# Editing a nanobody against the KEOPS Pcc1-like subunit

The target was the KEOPS complex Pcc1-like subunit from Methanobacteriales.

Target sequence: MIQNTPLKSVESEIEIVFDSNLQAQVVFTSVNPEIISSPSQRSSMEMLVKGKSIFLKIKSKDSASFRASLNSSIKWIMLSLDVLDLQKEDY

Starting nanobody, numbered sequentially along the chain: QVQLQESGGGLVQAGGSLRLSCTASGRTSIISQMGWFRQAPGKDREFVAAITWSDGTTDNAGSVKGRFTISRDNAKNTVYLQMNSLKPEDTAVYYCAASRVSVSGIELAYDYWGQGTQVTVSS

All structures and outcomes were computed, so a prediction rather than an assay settled each comparison.

## V103->Q/L108->Q/D111->W

The mutant V103->Q/L108->Q/D111->W was strongly disfavored by the calculation relative to the starting design. In the binder's CDR3 loop, V103 had rested on target strand residue I16, L108 had lain against target helix residues N71, I74 and K75, and D111 had grazed target M78. The mutant could not be placed reliably. Polar glutamines may have suited these largely nonpolar contacts poorly, although the bulky tryptophan could also have contributed.

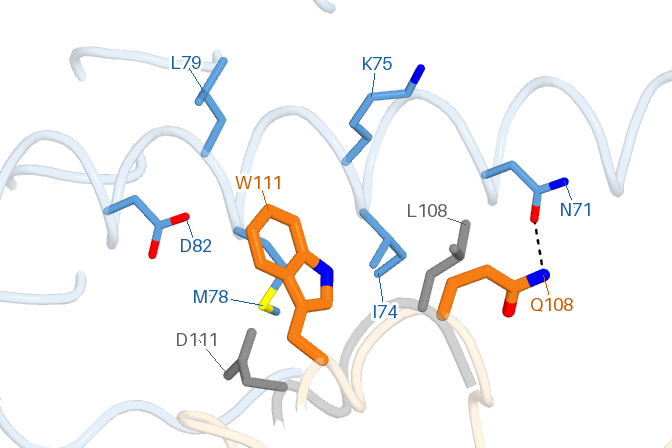
L108->Q and D111->W near target N71, I74, K75 and M78, with old side chains gray, new ones orange and target residues blue. Only one of the repeated predictions is pictured each time, with dashes for its possible hydrogen bonds; a bond that most other predictions lack is treated as absent in the text.

## S102->A/I106->T/D111->E

S102->A/I106->T/D111->E came out behind the starting design in the prediction. Binder A102 kept the backbone hydrogen bond to target V17, but the smaller, more polar T106 lost isoleucine's packing against target L70 and I74. Binder E111 reached target M78 while approaching the like charge of target D82. The lost packing, perhaps together with some repulsion in this arrangement, could have outweighed the contacts gained elsewhere.

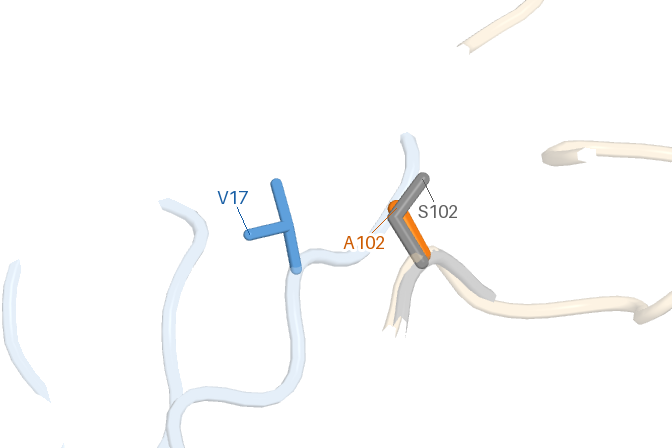
S102->A beside target V17.

## V101->F

V101->F was predicted to bind more tightly and became the running best. Valine at this CDR3 position had touched only target I16 and F18. Phenylalanine kept those contacts and extended to I74, I77, M78 and L81 on the target helix, suggesting that its ring filled a hydrophobic groove too large for valine. Elsewhere, binder S32 gained a hydrogen bond to target D19, and binder I106 lost contact with target I74.

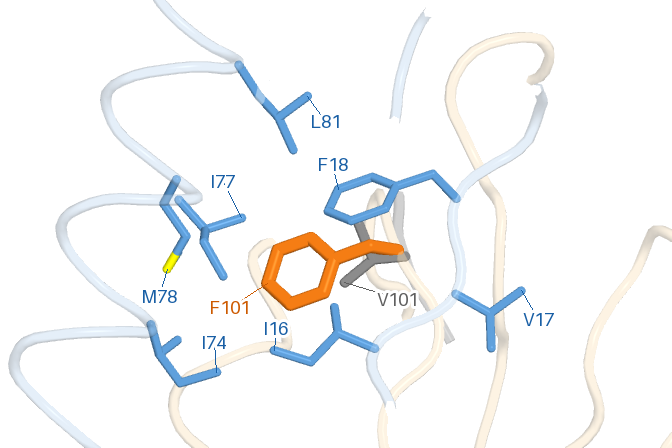
V101->F among target I16, F18, I74, I77, M78 and L81.

## I30->S

The calculation disfavored I30->S relative to the new running best. Neither isoleucine nor serine at this CDR1 position made a steady contact with the target, so the contacts did not explain the result.

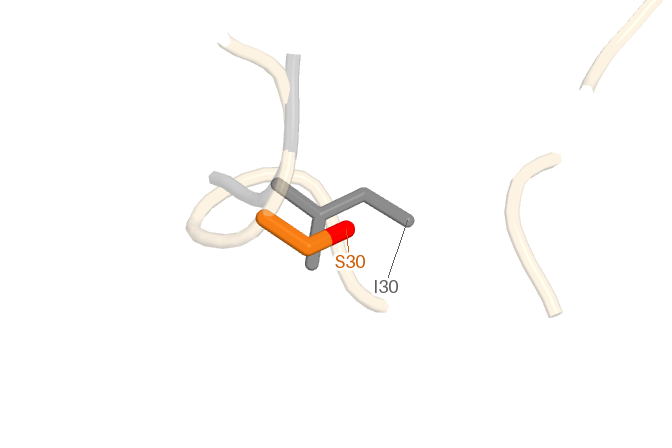
I30->S, with no target residue near enough to be drawn.

## R27->H/S29->Y/I106->S

R27->H/S29->Y/I106->S fell far behind in the prediction and yielded no dependable complex. In CDR1, R27 had formed a salt bridge with target D85 and S29 had brushed target D19, while I106 in CDR3 had leaned on target L70. Histidine, shorter and mostly neutral, was probably a poor substitute for arginine, and serine offered little nonpolar surface, but no one edit could be blamed.

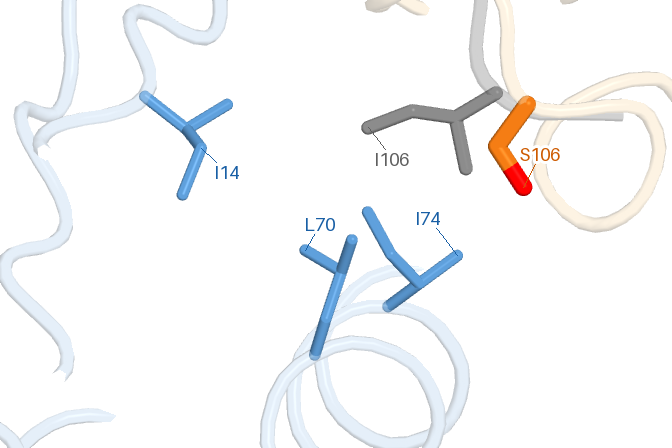
I106->S, overlaid on the earlier design's pose, near target I14, L70 and I74.

## R27->N/V103->A/L108->M

R27->N/V103->A/L108->M was predicted to bind much more weakly, and its position on the target was uncertain. The edits removed the charge that had paired with target D85, shortened the side chain on target I16, and put a more flexible one where leucine had met target N71, I74 and K75. Disturbing these separate supports together may have been more than the interface could absorb.

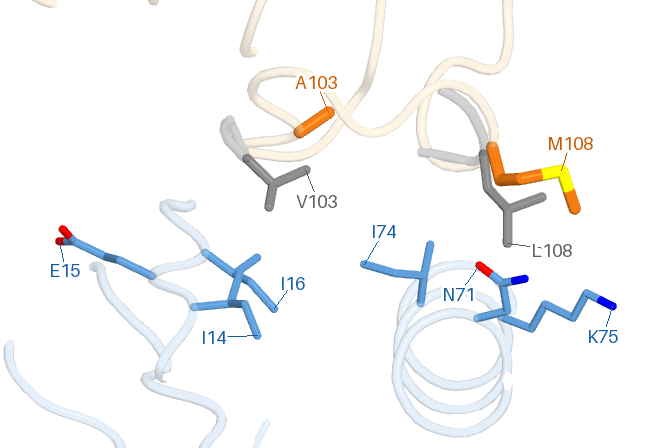
L108->M and V103->A, overlaid on the earlier design's pose, near target I16, N71, I74 and K75.

## I31->A/F101->Y/S102->R

I31->A/F101->Y/S102->R was heavily disfavored by the calculation. Binder I31 had made no steady target contact, and S102 had bonded to target V17 through its backbone. Tyrosine added a hydroxyl to the ring that had occupied the hydrophobic groove, where burying a polar group could be costly. With no reliable model of the mutant complex, this remained a conjecture.

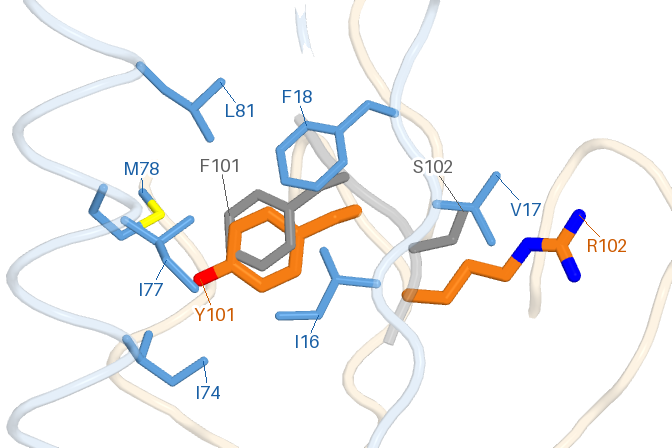
F101->Y and S102->R with target I16, V17, F18, I74, I77, M78 and L81.

## R100->I/I106->T/L108->F

R100->I/I106->T/L108->F came out far behind in the prediction, with no trustworthy binding arrangement. In CDR3, R100 had lain against target L81 and formed salt bridges with target D82 and D85. Isoleucine could supply nonpolar surface but could not pair with those acids. The other edits altered side chains that had met the target helix between L70 and K75, so the loss may have had several sources.

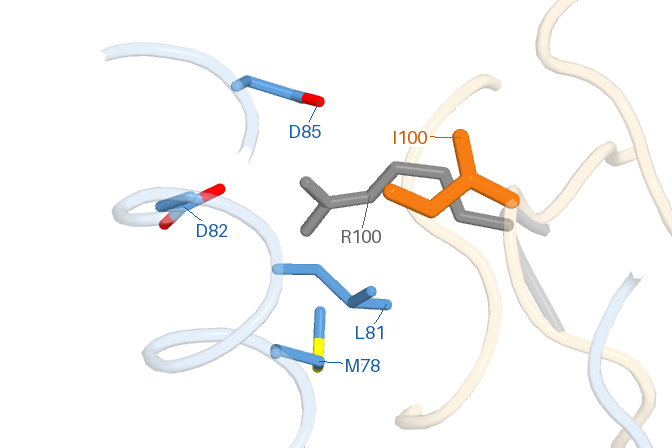
R100->I, overlaid on the earlier design's pose, beside target M78, L81, D82 and D85.

## I31->K/F101->I/L108->F

I31->K/F101->I/L108->F was predicted to bind much more weakly. Binder K31 found no steady partner, I101 stayed in the groove without reaching target I74 or L81, and F108 kept target I74 but lost N71 and K75. The salt bridge from binder R27 to target D85 also disappeared. Since positions 101 and 108 both remained hydrophobic, side-chain shape seemed to matter as well.

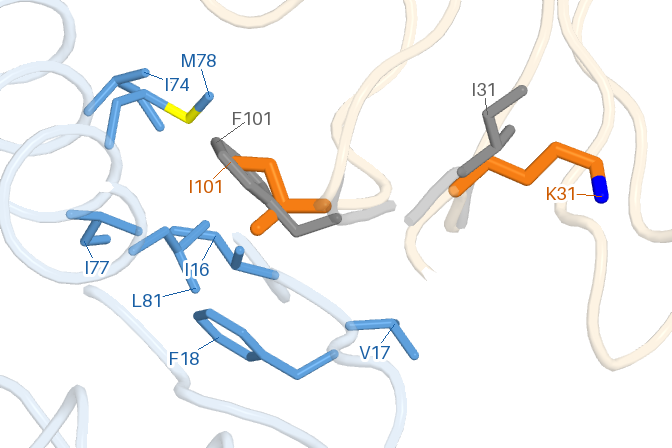
F101->I and I31->K, shown with target I16, F18, I74, I77, M78 and L81.

## S102->G/L108->R/D111->R

S102->G/L108->R/D111->R was sharply disfavored by the calculation, which found no convincing way to seat it on the target. One arginine replaced the leucine that had lain beside target K75, and the other replaced the aspartate near target M78. Positive charge next to a lysine and on a partly hydrophobic helix face was plausibly unwelcome. Glycine could also have loosened the stretch of CDR3 backbone that had bonded to target V17.

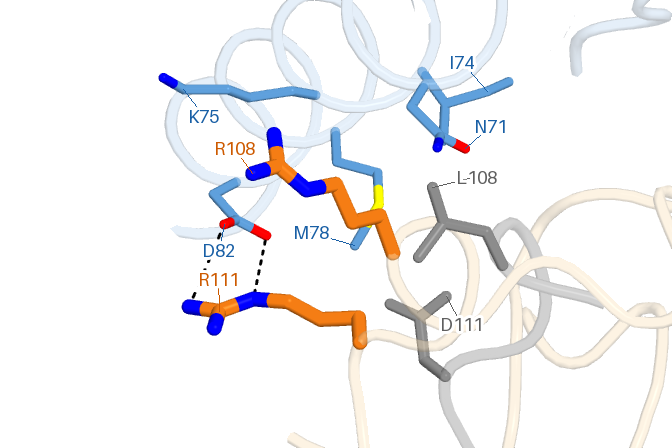
L108->R and D111->R near target N71, I74, K75, M78 and D82.

## S29->N/S102->Y/A109->G

S29->N/S102->Y/A109->G was strongly disfavored by the calculation. Binder Y102 kept the backbone bond to target V17 and added packing there, while N29 and G109 lost glancing contacts with target D19 and M78, respectively. Despite some new contacts elsewhere, binder I106 left target L70 and binder L108 left target K75. A flexible glycine or the tyrosine ring may have shifted CDR3 along the helix.

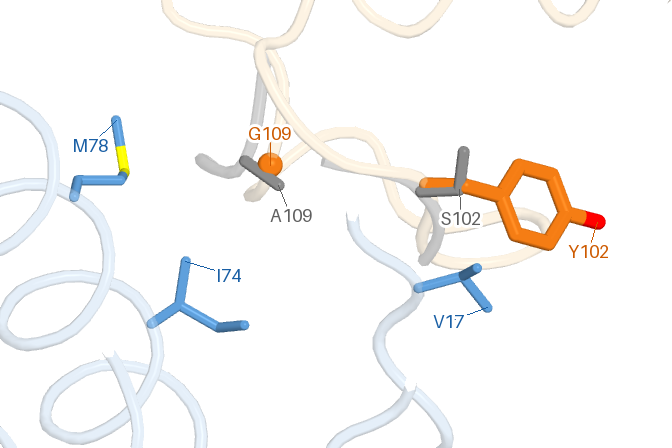
S102->Y and A109->G with target V17, I74 and M78.

## F101->L/V103->I/L108->R

F101->L/V103->I/L108->R trailed by a wide margin in the prediction. Binder L101 lacked the ring's contacts with target F18, I74 and L81, although I103 still met target I16. Binder R108 lay against target I74 and K75, a plausibly awkward place for another positive charge. The hydrogen bonds to target V17 and D19 were also lost, suggesting a disturbance beyond the edited side chains.

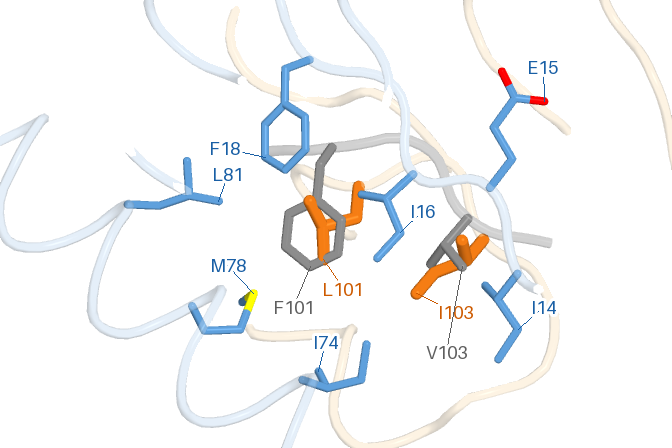
F101->L and V103->I among target I14, I16, F18, I74, M78 and L81.

## S32->N

S32->N was disfavored by the calculation. Serine and asparagine at this CDR1 position both hydrogen-bonded to target D19, and binder S102 even gained packing against target V17. The contacts offered no clear reason for the decline.

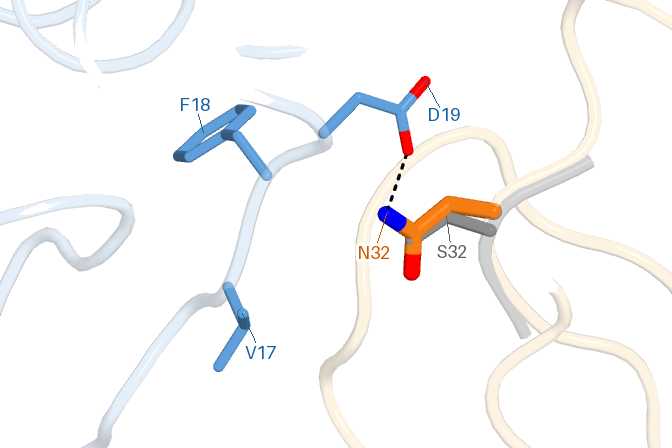
S32->N beside target V17, F18 and D19.

## W53->R/F101->V/S102->A

W53->R/F101->V/S102->A was predicted to bind more weakly than the running best. Position 53 in CDR2 had no steady target partner before or after, and binder A102 kept the backbone bond to target V17. The return to valine left position 101 touching only target I16 and F18. Binder I106 regained target I74, but binder R27 lost its salt bridge to target D85. The underfilled groove was the likeliest cause, given the earlier effect of V101->F alone.

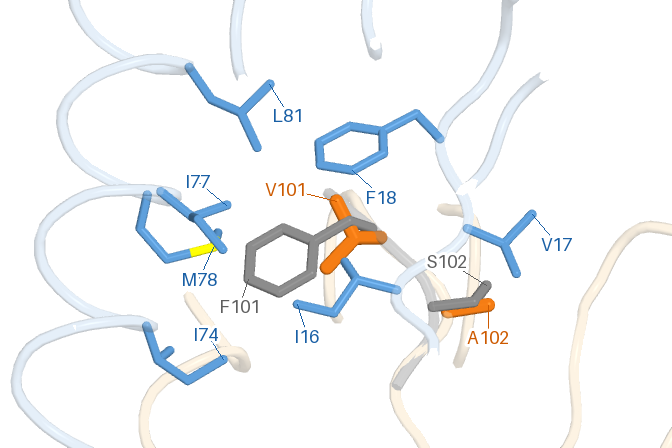
F101->V and S102->A with target I16, V17, F18, I74, I77, M78 and L81.

## F101->I/S102->A/I106->N

F101->I/S102->A/I106->N came out far behind in the prediction. Binder I101 no longer reached target I74, I77 or L81, and the polar N106 only skimmed the helix where isoleucine had rested on target L70. The backbone bond to target V17 survived, but the CDR1 links to target D85 and D19 vanished, as did the contact of binder L108 with target I74. Weakening two hydrophobic supports at once may have loosened the whole interface.

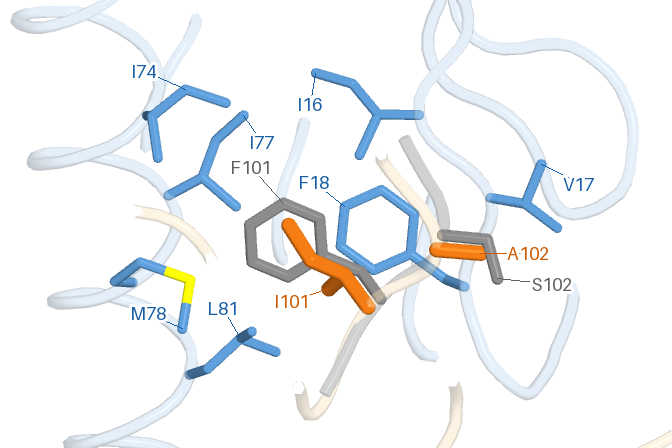
F101->I and S102->A among target I16, V17, F18, I74, I77, M78 and L81.

## S102->R

S102->R came out about level with the running best in the prediction and was not carried forward. Arginine kept the backbone bond to target V17 and added packing on that residue, a hydrogen bond to the backbone of target F18 and a salt bridge with target D19. The cost of ordering and desolvating a long, charged side chain may have offset these gains. The result also suggested that this edit alone had not caused the large loss in I31->A/F101->Y/S102->R.

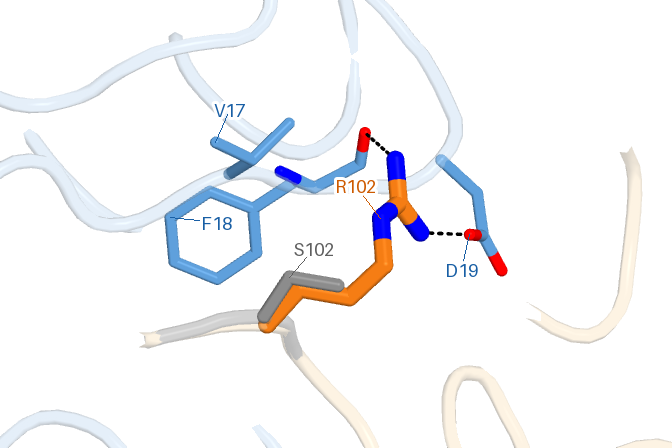
S102->R beside target V17, F18 and D19.

## S99->G/S102->A/D111->E

S99->G/S102->A/D111->E was favored by the calculation, and all three CDR3 edits joined F101 in the running best. Glutamate, one methylene longer than aspartate, turned a glancing contact with target M78 into packing. Binder A102 preserved the backbone bond to target V17, while G99 had no steady target contact and may have acted through the shape of the loop. No single edit could be credited. S102->A and D111->E had earlier been disfavored alongside I106->T, which cast suspicion on the threonine, although the backgrounds differed.

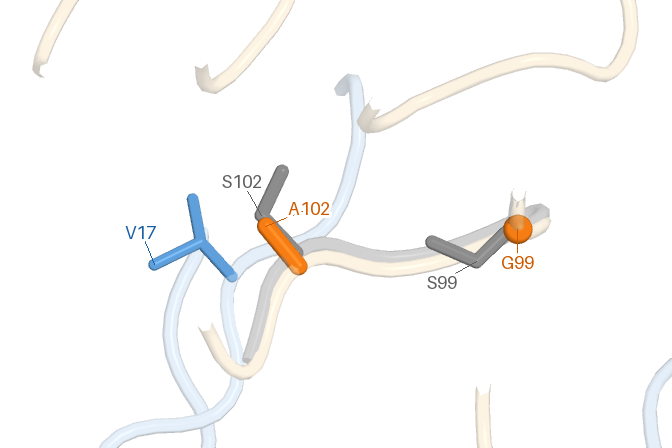
S102->A and S99->G, shown with target V17.

## F101->M/A102->Y/V103->M

F101->M/A102->Y/V103->M was predicted to bind more weakly than the new running best. Binder M101 retained much of the groove but missed target I74 and L81, while Y102 added packing on target V17 and M103 reached target I74 as well as I16. Binder R100 lost a hydrogen bond to the backbone of target M78, and binder L108 lost target K75. Flexible methionines may have filled the space less effectively than a rigid ring, though the tyrosine could have shared the blame.

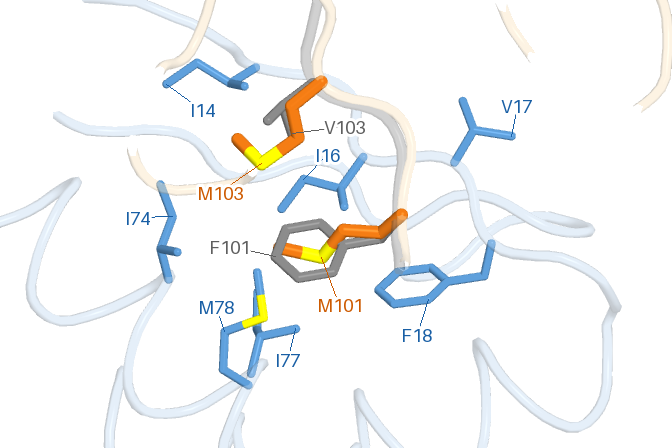
F101->M and V103->M among target I14, I16, F18, I74, I77 and M78.

## I31->L/S32->N/I106->L

I31->L/S32->N/I106->L was neither favored nor disfavored by the calculation, so the running best stood. Binder L106 met both target L70 and I74, and L31 gave up a faint contact with target D19. Binder N32 rested on target D19 and hydrogen-bonded to the backbone of target V17 and F18, while T52 and S54 in CDR2 gained contacts with the same stretch. These changes seemed to amount to a different but comparable fit, even though S32->N alone had been disfavored in an earlier background.

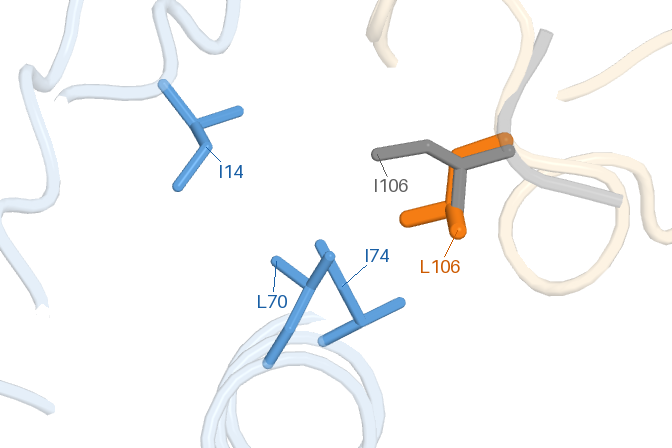
I106->L near target I14, L70 and I74.

## The final design: S99->G/V101->F/S102->A/D111->E

The best design overall combined V101->F with S99->G/S102->A/D111->E. It was predicted to bind more tightly than the starting nanobody, and its interface was modelled with confidence.

Final sequence: QVQLQESGGGLVQAGGSLRLSCTASGRTSIISQMGWFRQAPGKDREFVAAITWSDGTTDNAGSVKGRFTISRDNAKNTVYLQMNSLKPEDTAVYYCAAGRFAVSGIELAYEYWGQGTQVTVSS

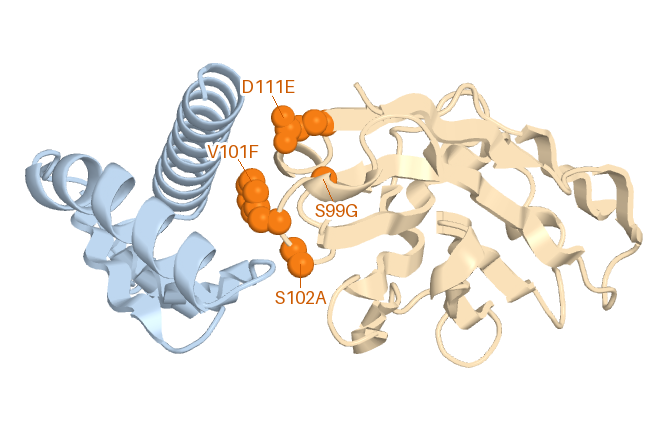
The whole final complex, with the target pale blue, the binder pale orange and the side chains that differ from the start shown as orange spheres.

## What the predictions favored against this target

The predictions favored a CDR3 loop that filled the hydrophobic groove between the target's strand and helix. Phenylalanine at binder position 101 gave the clearest gain, spanning target I16, F18, I74, I77, M78 and L81. Every mutant that replaced it fell behind, although each carried other edits too. Around it, the calculation preferred aliphatic side chains: valine at 103 on target I16, isoleucine or perhaps leucine at 106 on target L70, and leucine at 108 against target N71, I74 and K75.

Polar contacts bordered this core. The favored design kept arginine at binder position 100 opposite target D82 and D85, and another at 27 opposite D85, while serines at 32 and 54 hydrogen-bonded to target D19 and K52. Position 102 bonded to target V17 through its backbone, so a small side chain sufficed. Glutamate at 111, lying on target M78, and glycine at 99 were favored as part of a combination.

The predictions argued against shrinking the anchor at 101, putting polar or charged side chains at 103, 106 or 108, and removing the arginines that faced the acidic end of the helix, though this evidence came mostly from mutants with several edits. Extra contacts at the rim did not by themselves improve predicted binding.